Interviewer: What is the target?

Designer: A thermonuclease family protein from Rhodospirillales, possibly just one domain of it.

Interviewer: Here are the starting sequences.

Target: MTIIMMTSAYATDTLTGQVTHVRDGDTIVVSGQPIRLQGLHAPELADPGGPEAARFMRTLVGGRIVTCTLTGERSYDRMIGVCSIDHHDIAAALVRAGLGRDCPRFSGGRYAEDEQPEAQRMPLPGYCVSR

Binder, a 77-residue minibinder: QQSAAALLKNLRRNNRDLFNRFLASLKEQNSALFRRLRRAARRGGWGEKEAEEFMLAYVLYVFDGRGWRRRRRRRRQ

Computed backbone of the complex, before any changes:
């Protein structure tokens, strides 16, 4: 008989810690762990808008404590999660500022209301809309 | 290293309506900072320090929900 151990499920679903580094607009480092923000597309640093998105995120989260709900998936060296400060989603703020876009395949439309008309000039990767 | 002044110009372009609402809020909530920044802009004197102060205020405005939250009062009249 196999007994499913549930002793740590909720302990591994959440990471709370100080942001020590921001790699780009959609990737932050929390207590040494890189986190890819789920369902958010920000431009790469080398692309137009990338430095602005990274600066906005760094200003928002740098040195602050964030709480991330982790999906359990990884992308390269990053965990994937939804992160907040005081229950406010940090990815939503970036999208509302016009510095990122909703990535619907992975967000389920979570940031669609925040998306700005000006951001439509920013190309979405194919994986954000393909099924 | 990207200039903070260039960053602020791009913030305005990326969401002008929000940027304008922020300016109105800044004028109301911190008129001293608003006037100092306006004076610096008129003289062509925005430096990195002014841009950093502006960026922080803008980020907090956007994140605190004041620029993106509109909620009617739900009260008995």

Where does the binder sit?

Designer: Mostly on helices. The target offers a hydrophobic patch around Phe56, Leu60 and Ile85, bordered by charged residues such as Glu52, Arg55 and Arg96. The binder meets it mainly with its first and fourth helices. All the structures and outcomes here are computed, and none is measured.

Interviewer: The first mutant is p.Asn14Asp/p.Leu56Met. What do those residues touch?

Designer: Binder Asn14, in helix 1, rests against target Gly98 and Leu99, while Leu56, in helix 4, meets target Thr59. The mutant ranks far worse than the start, with no reliable placement on the target. Burying a new negative charge may be costly, but the methionine could also be responsible.

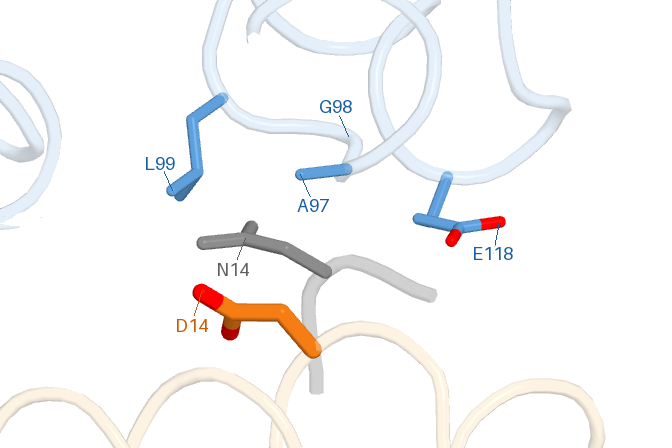
The p.Asn14Asp edit near target Gly98, Leu99 and Glu118, with the old side chain gray, the new one orange and target residues blue. Here and below, any dashes link polar atoms that lie close in one sampled model; the description keeps to bonds found in a majority of the models.

Interviewer: What about p.Trp68Thr?

Designer: Trp68 lies in a binder loop and has no consistent contact with the target. Threonine there ranks far worse, and the predicted binding mode becomes uncertain. The contacts don't explain this.

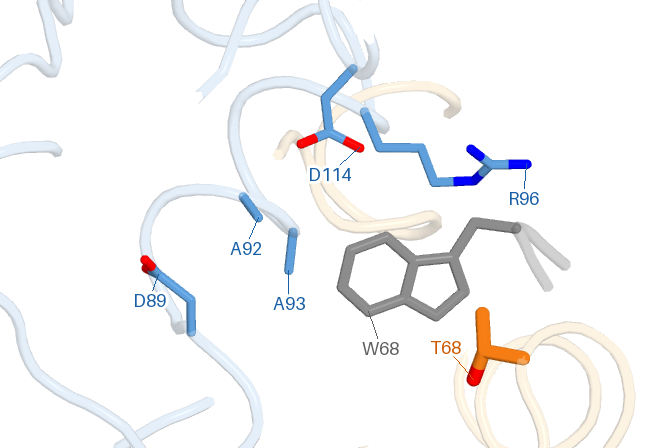
The p.Trp68Thr edit overlaid on the starting pose, near target Asp89, Ala93 and Arg96.

Interviewer: And p.Val59Ala, in helix 4?

Designer: Binder Val59 nestles among target Phe56, Thr59 and Leu60. This mutant ranks far worse. Alanine reaches only Phe56, and binder Val62 also loses its packing against target Arg96. Removing valine's branches probably leaves a gap over the hydrophobic patch.

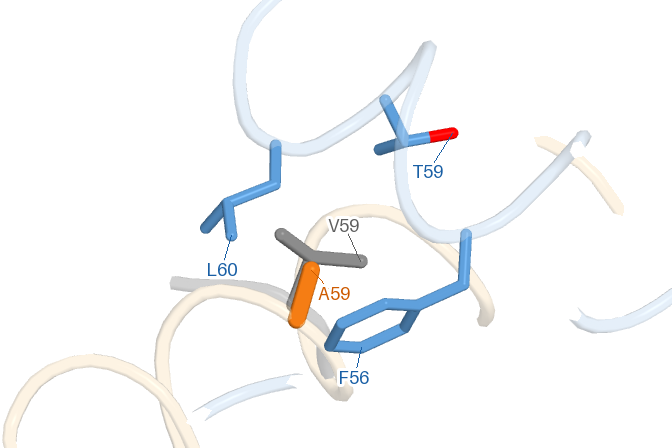
The p.Val59Ala edit beside target Phe56, Thr59 and Leu60.

Interviewer: How does p.Trp68Gln fare?

Designer: It replaces the same loop tryptophan, which has no regular partner on the target. The result ranks far worse, without a dependable docked structure. With both threonine and glutamine faring badly, the large ring may support the binder's own shape, though that is an inference.

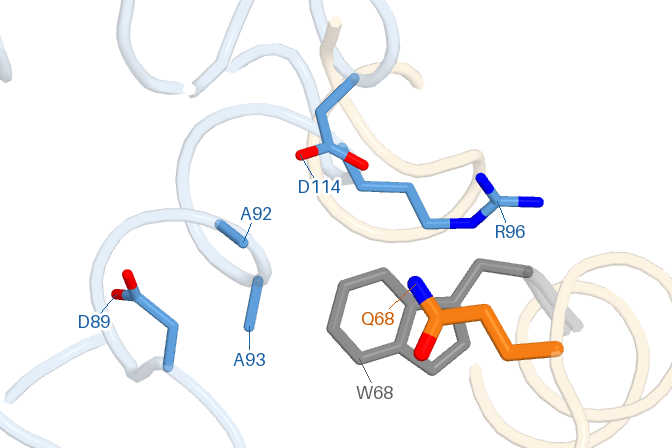
The p.Trp68Gln edit overlaid on the starting pose, near target Asp89, Ala93 and Arg96.

Interviewer: Take p.Glu52Trp/p.Met55Phe.

Designer: Both are in helix 4. The binder's Glu52 forms a salt bridge with target Arg55, and its Met55 lies against target Arg55, Phe56 and Thr59. The pair ranks far worse, leaving the complex ill-defined. Tryptophan cannot supply the negative charge, and the rigid rings may crowd the interface, but their effects can't be separated.

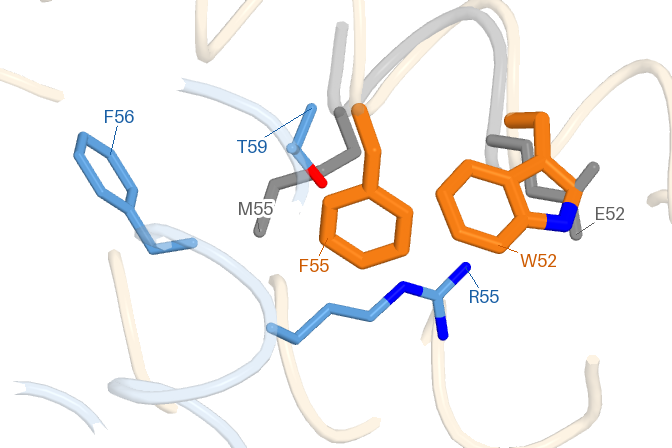
The p.Glu52Trp/p.Met55Phe edits overlaid on the starting pose, beside target Arg55, Phe56 and Thr59.

Interviewer: What happens with p.Leu11Ile/p.Leu60Phe?

Designer: Binder Leu11, in helix 1, contacts target Leu99, and binder Leu60, in helix 4, only grazes target Arg64. Together the edits rank far worse, and no trustworthy arrangement emerges. Both remain hydrophobic, so shape may be the trouble: isoleucine branches close to the backbone, and phenylalanine needs more room.

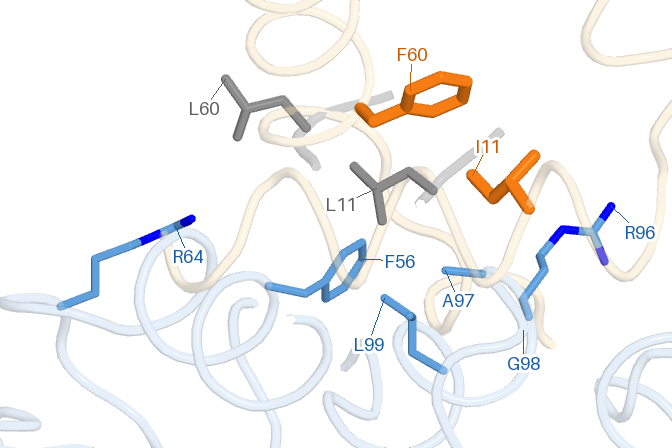
The p.Leu11Ile/p.Leu60Phe edits overlaid on the starting pose, with target Phe56, Arg64 and Leu99.

Interviewer: And p.Asn15Val?

Designer: Asn15, in the loop after binder helix 1, hydrogen-bonds to the backbone of target Arg96 and to Gln116, which it also leans on. Valine ranks far worse, with the binder's position unresolved. Its side chain cannot form those bonds, and it may also suit the turn less well than asparagine.

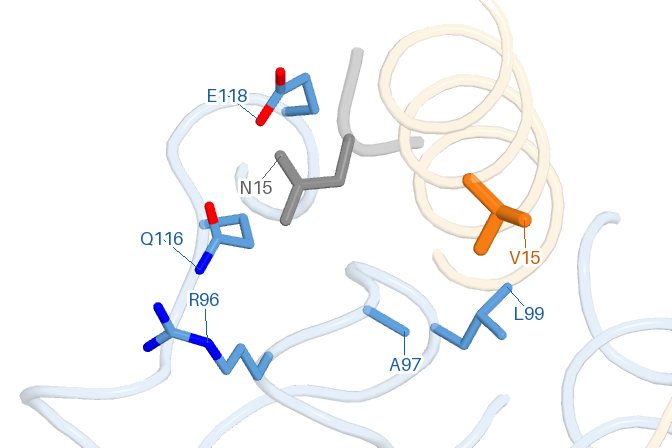
The p.Asn15Val edit overlaid on the starting pose, near target Arg96 and Gln116.

Interviewer: What about p.Arg13Phe/p.Phe63Leu?

Designer: Binder Arg13, in helix 1, sits near the similarly charged target Arg121. Phe63, in helix 4, spreads across target Leu60, Ile85, His88, Ile90 and Ala93. This combination ranks far worse and has no convincing fit. Any relief of repulsion may be outweighed by leucine filling the pocket less fully, although neither edit appears alone.

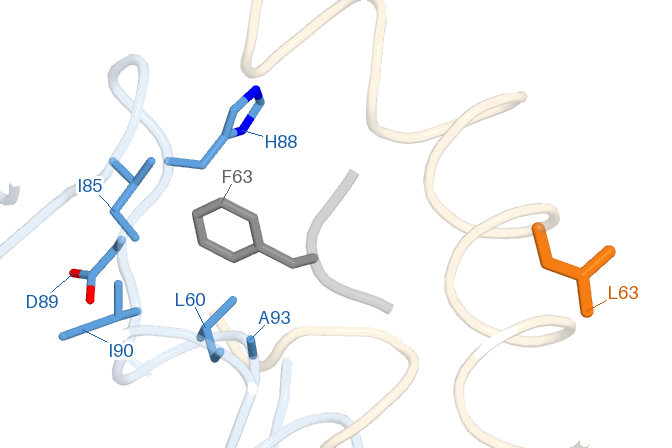
The p.Phe63Leu edit overlaid on the starting pose, among target Leu60, Ile85, His88, Ile90 and Ala93.

Interviewer: Consider p.Leu7Asn/p.Leu56Phe.

Designer: In helix 1, binder Leu7 lies against target Glu52, and binder Leu56 touches target Thr59. The mutant ranks far worse, and where it docks is unclear. Asparagine gives up hydrophobic surface and is a poorer helix former. Alternatively, position 56 may need leucine, since both mutants altering it fare badly, though each carries another edit.

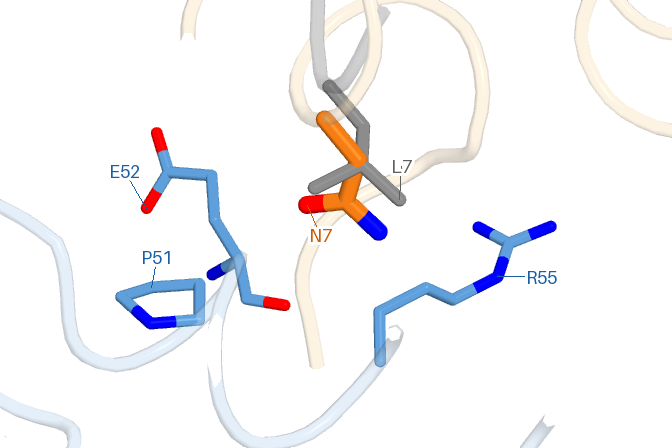
The p.Leu7Asn edit overlaid on the starting pose, beside target Pro51, Glu52 and Arg55.

Interviewer: And p.Leu18Tyr/p.Tyr58Ala?

Designer: Binder Leu18, in helix 2, just brushes target Arg96 and Ala97, while Tyr58, in helix 4, presses on target Phe56. These edits rank far worse, yielding no credible complex. Losing the ring-to-ring contact is one plausible cause, and crowding from the new tyrosine is another.

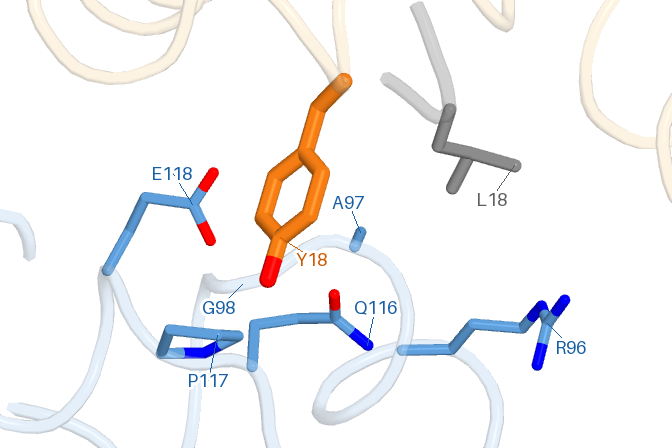
The p.Leu18Tyr edit overlaid on the starting pose, near target Arg96, Ala97 and Gln116.

Interviewer: What does p.Gln2Ile do?

Designer: Gln2, in the binder's N-terminal loop, hydrogen-bonds to target Glu52. Isoleucine ranks better, and this mutant becomes the current lead. Ile2 packs against target Pro51, Glu52 and Arg55, and its backbone hydrogen-bonds to Arg55. Farther away, binder Arg21 gains a hydrogen bond to target Gln116, as does the backbone of binder Phe63 to target Arg96. Charged side chains have hydrocarbon stems, and covering these along with the proline probably anchors the terminus more securely.

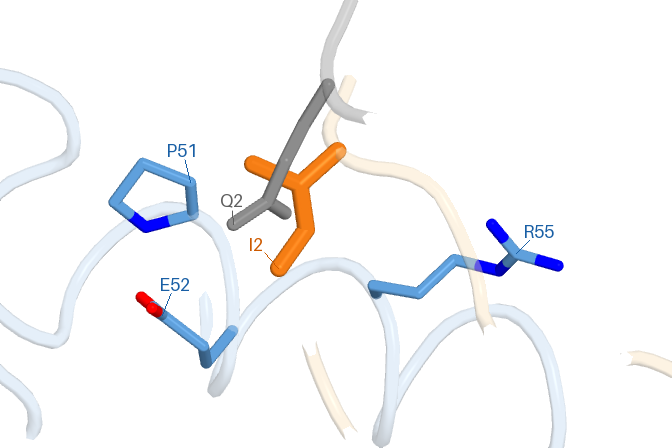
The p.Gln2Ile edit beside target Pro51, Glu52 and Arg55.

Interviewer: With Ile2 carried forward, what about p.Leu37Ala?

Designer: Leu37 is in binder helix 3 and makes no lasting contact with the target. Against the current lead, alanine ranks far worse, and the pose becomes doubtful. Interface contacts offer no explanation; the leucine may help hold the binder's helices together.

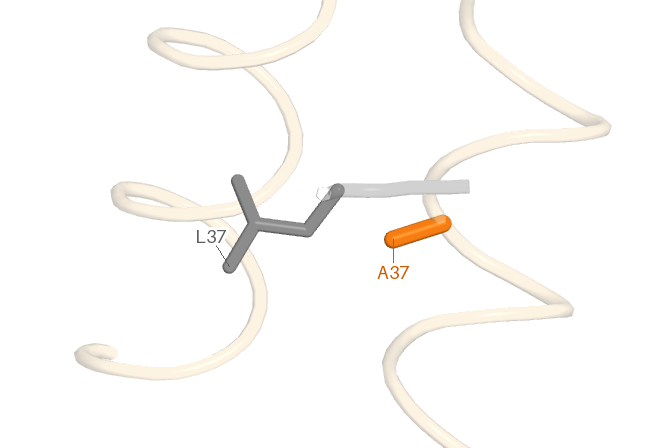
The p.Leu37Ala edit overlaid on the current lead's pose, with no target residue close enough to draw.

Interviewer: And p.Asp17Asn/p.Phe63His?

Designer: Binder Asp17, in helix 2, is close to another acid, target Glu118. In the current lead, Phe63 contacts target Leu60, Ile85 and His88, with its backbone bonded to Arg96. The mutant ranks far worse and cannot be placed with confidence. Histidine is smaller and more polar, so it may suit that pocket poorly, but the asparagine's contribution is unknown.

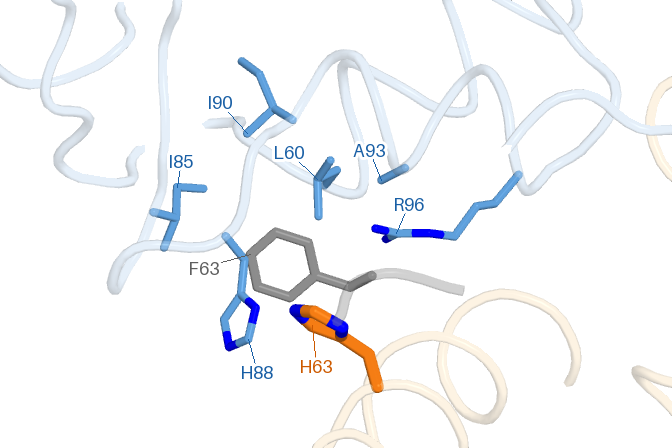
The p.Phe63His edit overlaid on the current lead's pose, among target Leu60, Ile85, His88 and Arg96.

Interviewer: How about p.Gln1His/p.Phe63Tyr?

Designer: Binder Gln1, at the tip of the chain, now lies against target Arg55 and Arg58 and hydrogen-bonds to the latter. Phe63 occupies the pocket just described. This pair ranks far worse. His1 has no stable partner. Tyr63 keeps target Leu60 and His88, but hydrogen-bonds to Ile85's backbone instead of packing against that residue, and loses the Arg96 bond.

Elsewhere, binder Leu11 gains target Leu99, and binder Glu48 forms a salt bridge with target Arg55. However, Arg55 loses Ile2's backbone bond and Leu7's packing, and binder Leu18 leaves target Ala97. Either edit could drive this rearrangement, in which the new polar contacts apparently fail to compensate.

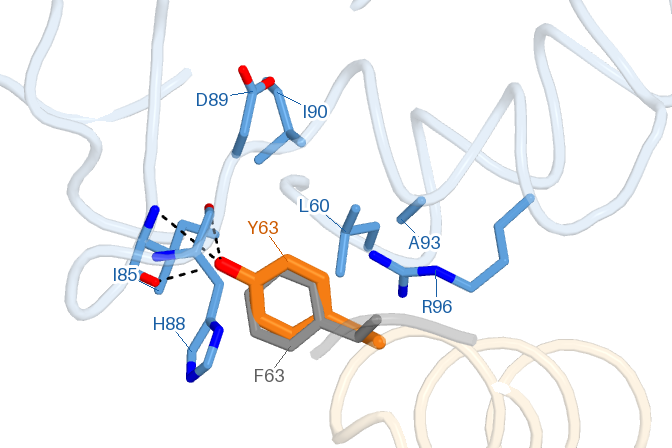
The p.Phe63Tyr edit among target Leu60, Ile85, His88 and Arg96.

Interviewer: What about p.Tyr58Phe?

Designer: In the current lead, binder Tyr58 touches target Phe56 and Ala97 and hydrogen-bonds to Ala97's backbone. Phenylalanine ranks far worse, with no well-defined binding mode. Only the hydroxyl is removed, which suggests that this bond helps position the ring. The earlier alanine lacks both ring and hydroxyl.

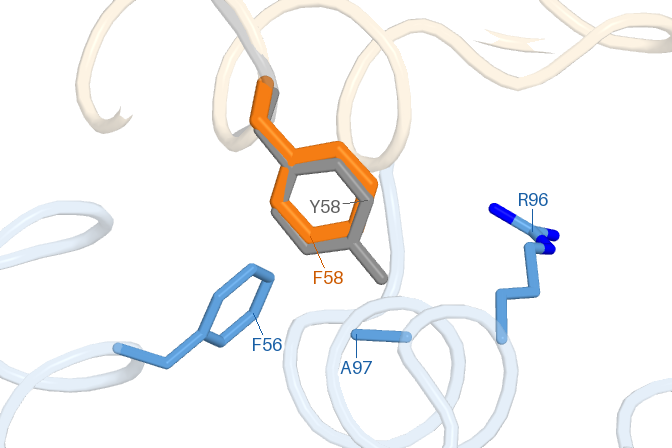
The p.Tyr58Phe edit beside target Phe56, Arg96 and Ala97.

Interviewer: And p.Leu7Phe/p.Gln29Val?

Designer: Binder Leu7 now packs against target Glu52, Arg55 and Phe56, while Gln29, in helix 2, has no persistent target contact. The mutant ranks better and takes over as the current lead. Phe7 keeps leucine's partners and also reaches target Leu99, although binder Met55 loses target Phe56 and Thr59. Val29 remains out of steady contact. The ring probably covers more hydrophobic surface, consistent with the poor showing of the mutant carrying Asn7, but valine could contribute through the binder's fold.

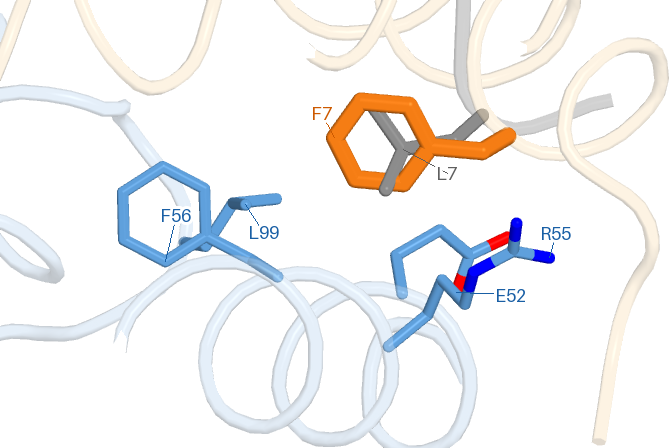
The p.Leu7Phe edit among target Glu52, Arg55, Phe56 and Leu99.

Interviewer: Which design is best overall?

Designer: The one carrying p.Gln2Ile/p.Leu7Phe/p.Gln29Val. It ranks far better than the start, and its interface is predicted with confidence.

Final binder: QISAAAFLKNLRRNNRDLFNRFLASLKEVNSALFRRLRRAARRGGWGEKEAEEFMLAYVLYVFDGRGWRRRRRRRRQ

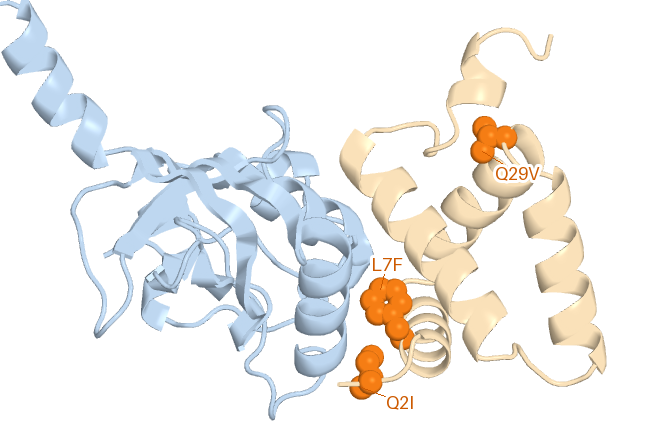
The whole final complex, with the target pale blue, the binder pale orange and side chains that differ from the start as orange spheres.

Interviewer: So what does this target want from a binder?

Designer: The predictions favor hydrophobic side chains of the appropriate size. Binder position 2 suits isoleucine against target Pro51, Glu52 and Arg55, and position 7 appears to suit phenylalanine reaching Phe56 and Leu99. In helix 4, Val59 covers target Phe56, Thr59 and Leu60, with Val62 alongside, and Phe63 fills the pocket by target Ile85 and His88. Leucine, histidine and tyrosine at 63 all occur in mutants that rank far worse, though always with a second edit.

They also favor specific polar anchors, most clearly binder Tyr58, whose hydroxyl reaches the backbone of target Ala97. The best design additionally pairs binder Glu52 with target Arg55, Gln1 with target Arg58, Asn10 with target Glu52 and Arg21 with target Gln116.

The changes to avoid, on these predictions, are shrinking Val59, removing Tyr58's hydroxyl and putting valine at Asn15. Nor is a residue expendable just because it lacks steady target contact: replacing binder Leu37 or Trp68 with something smaller ranks far worse as well.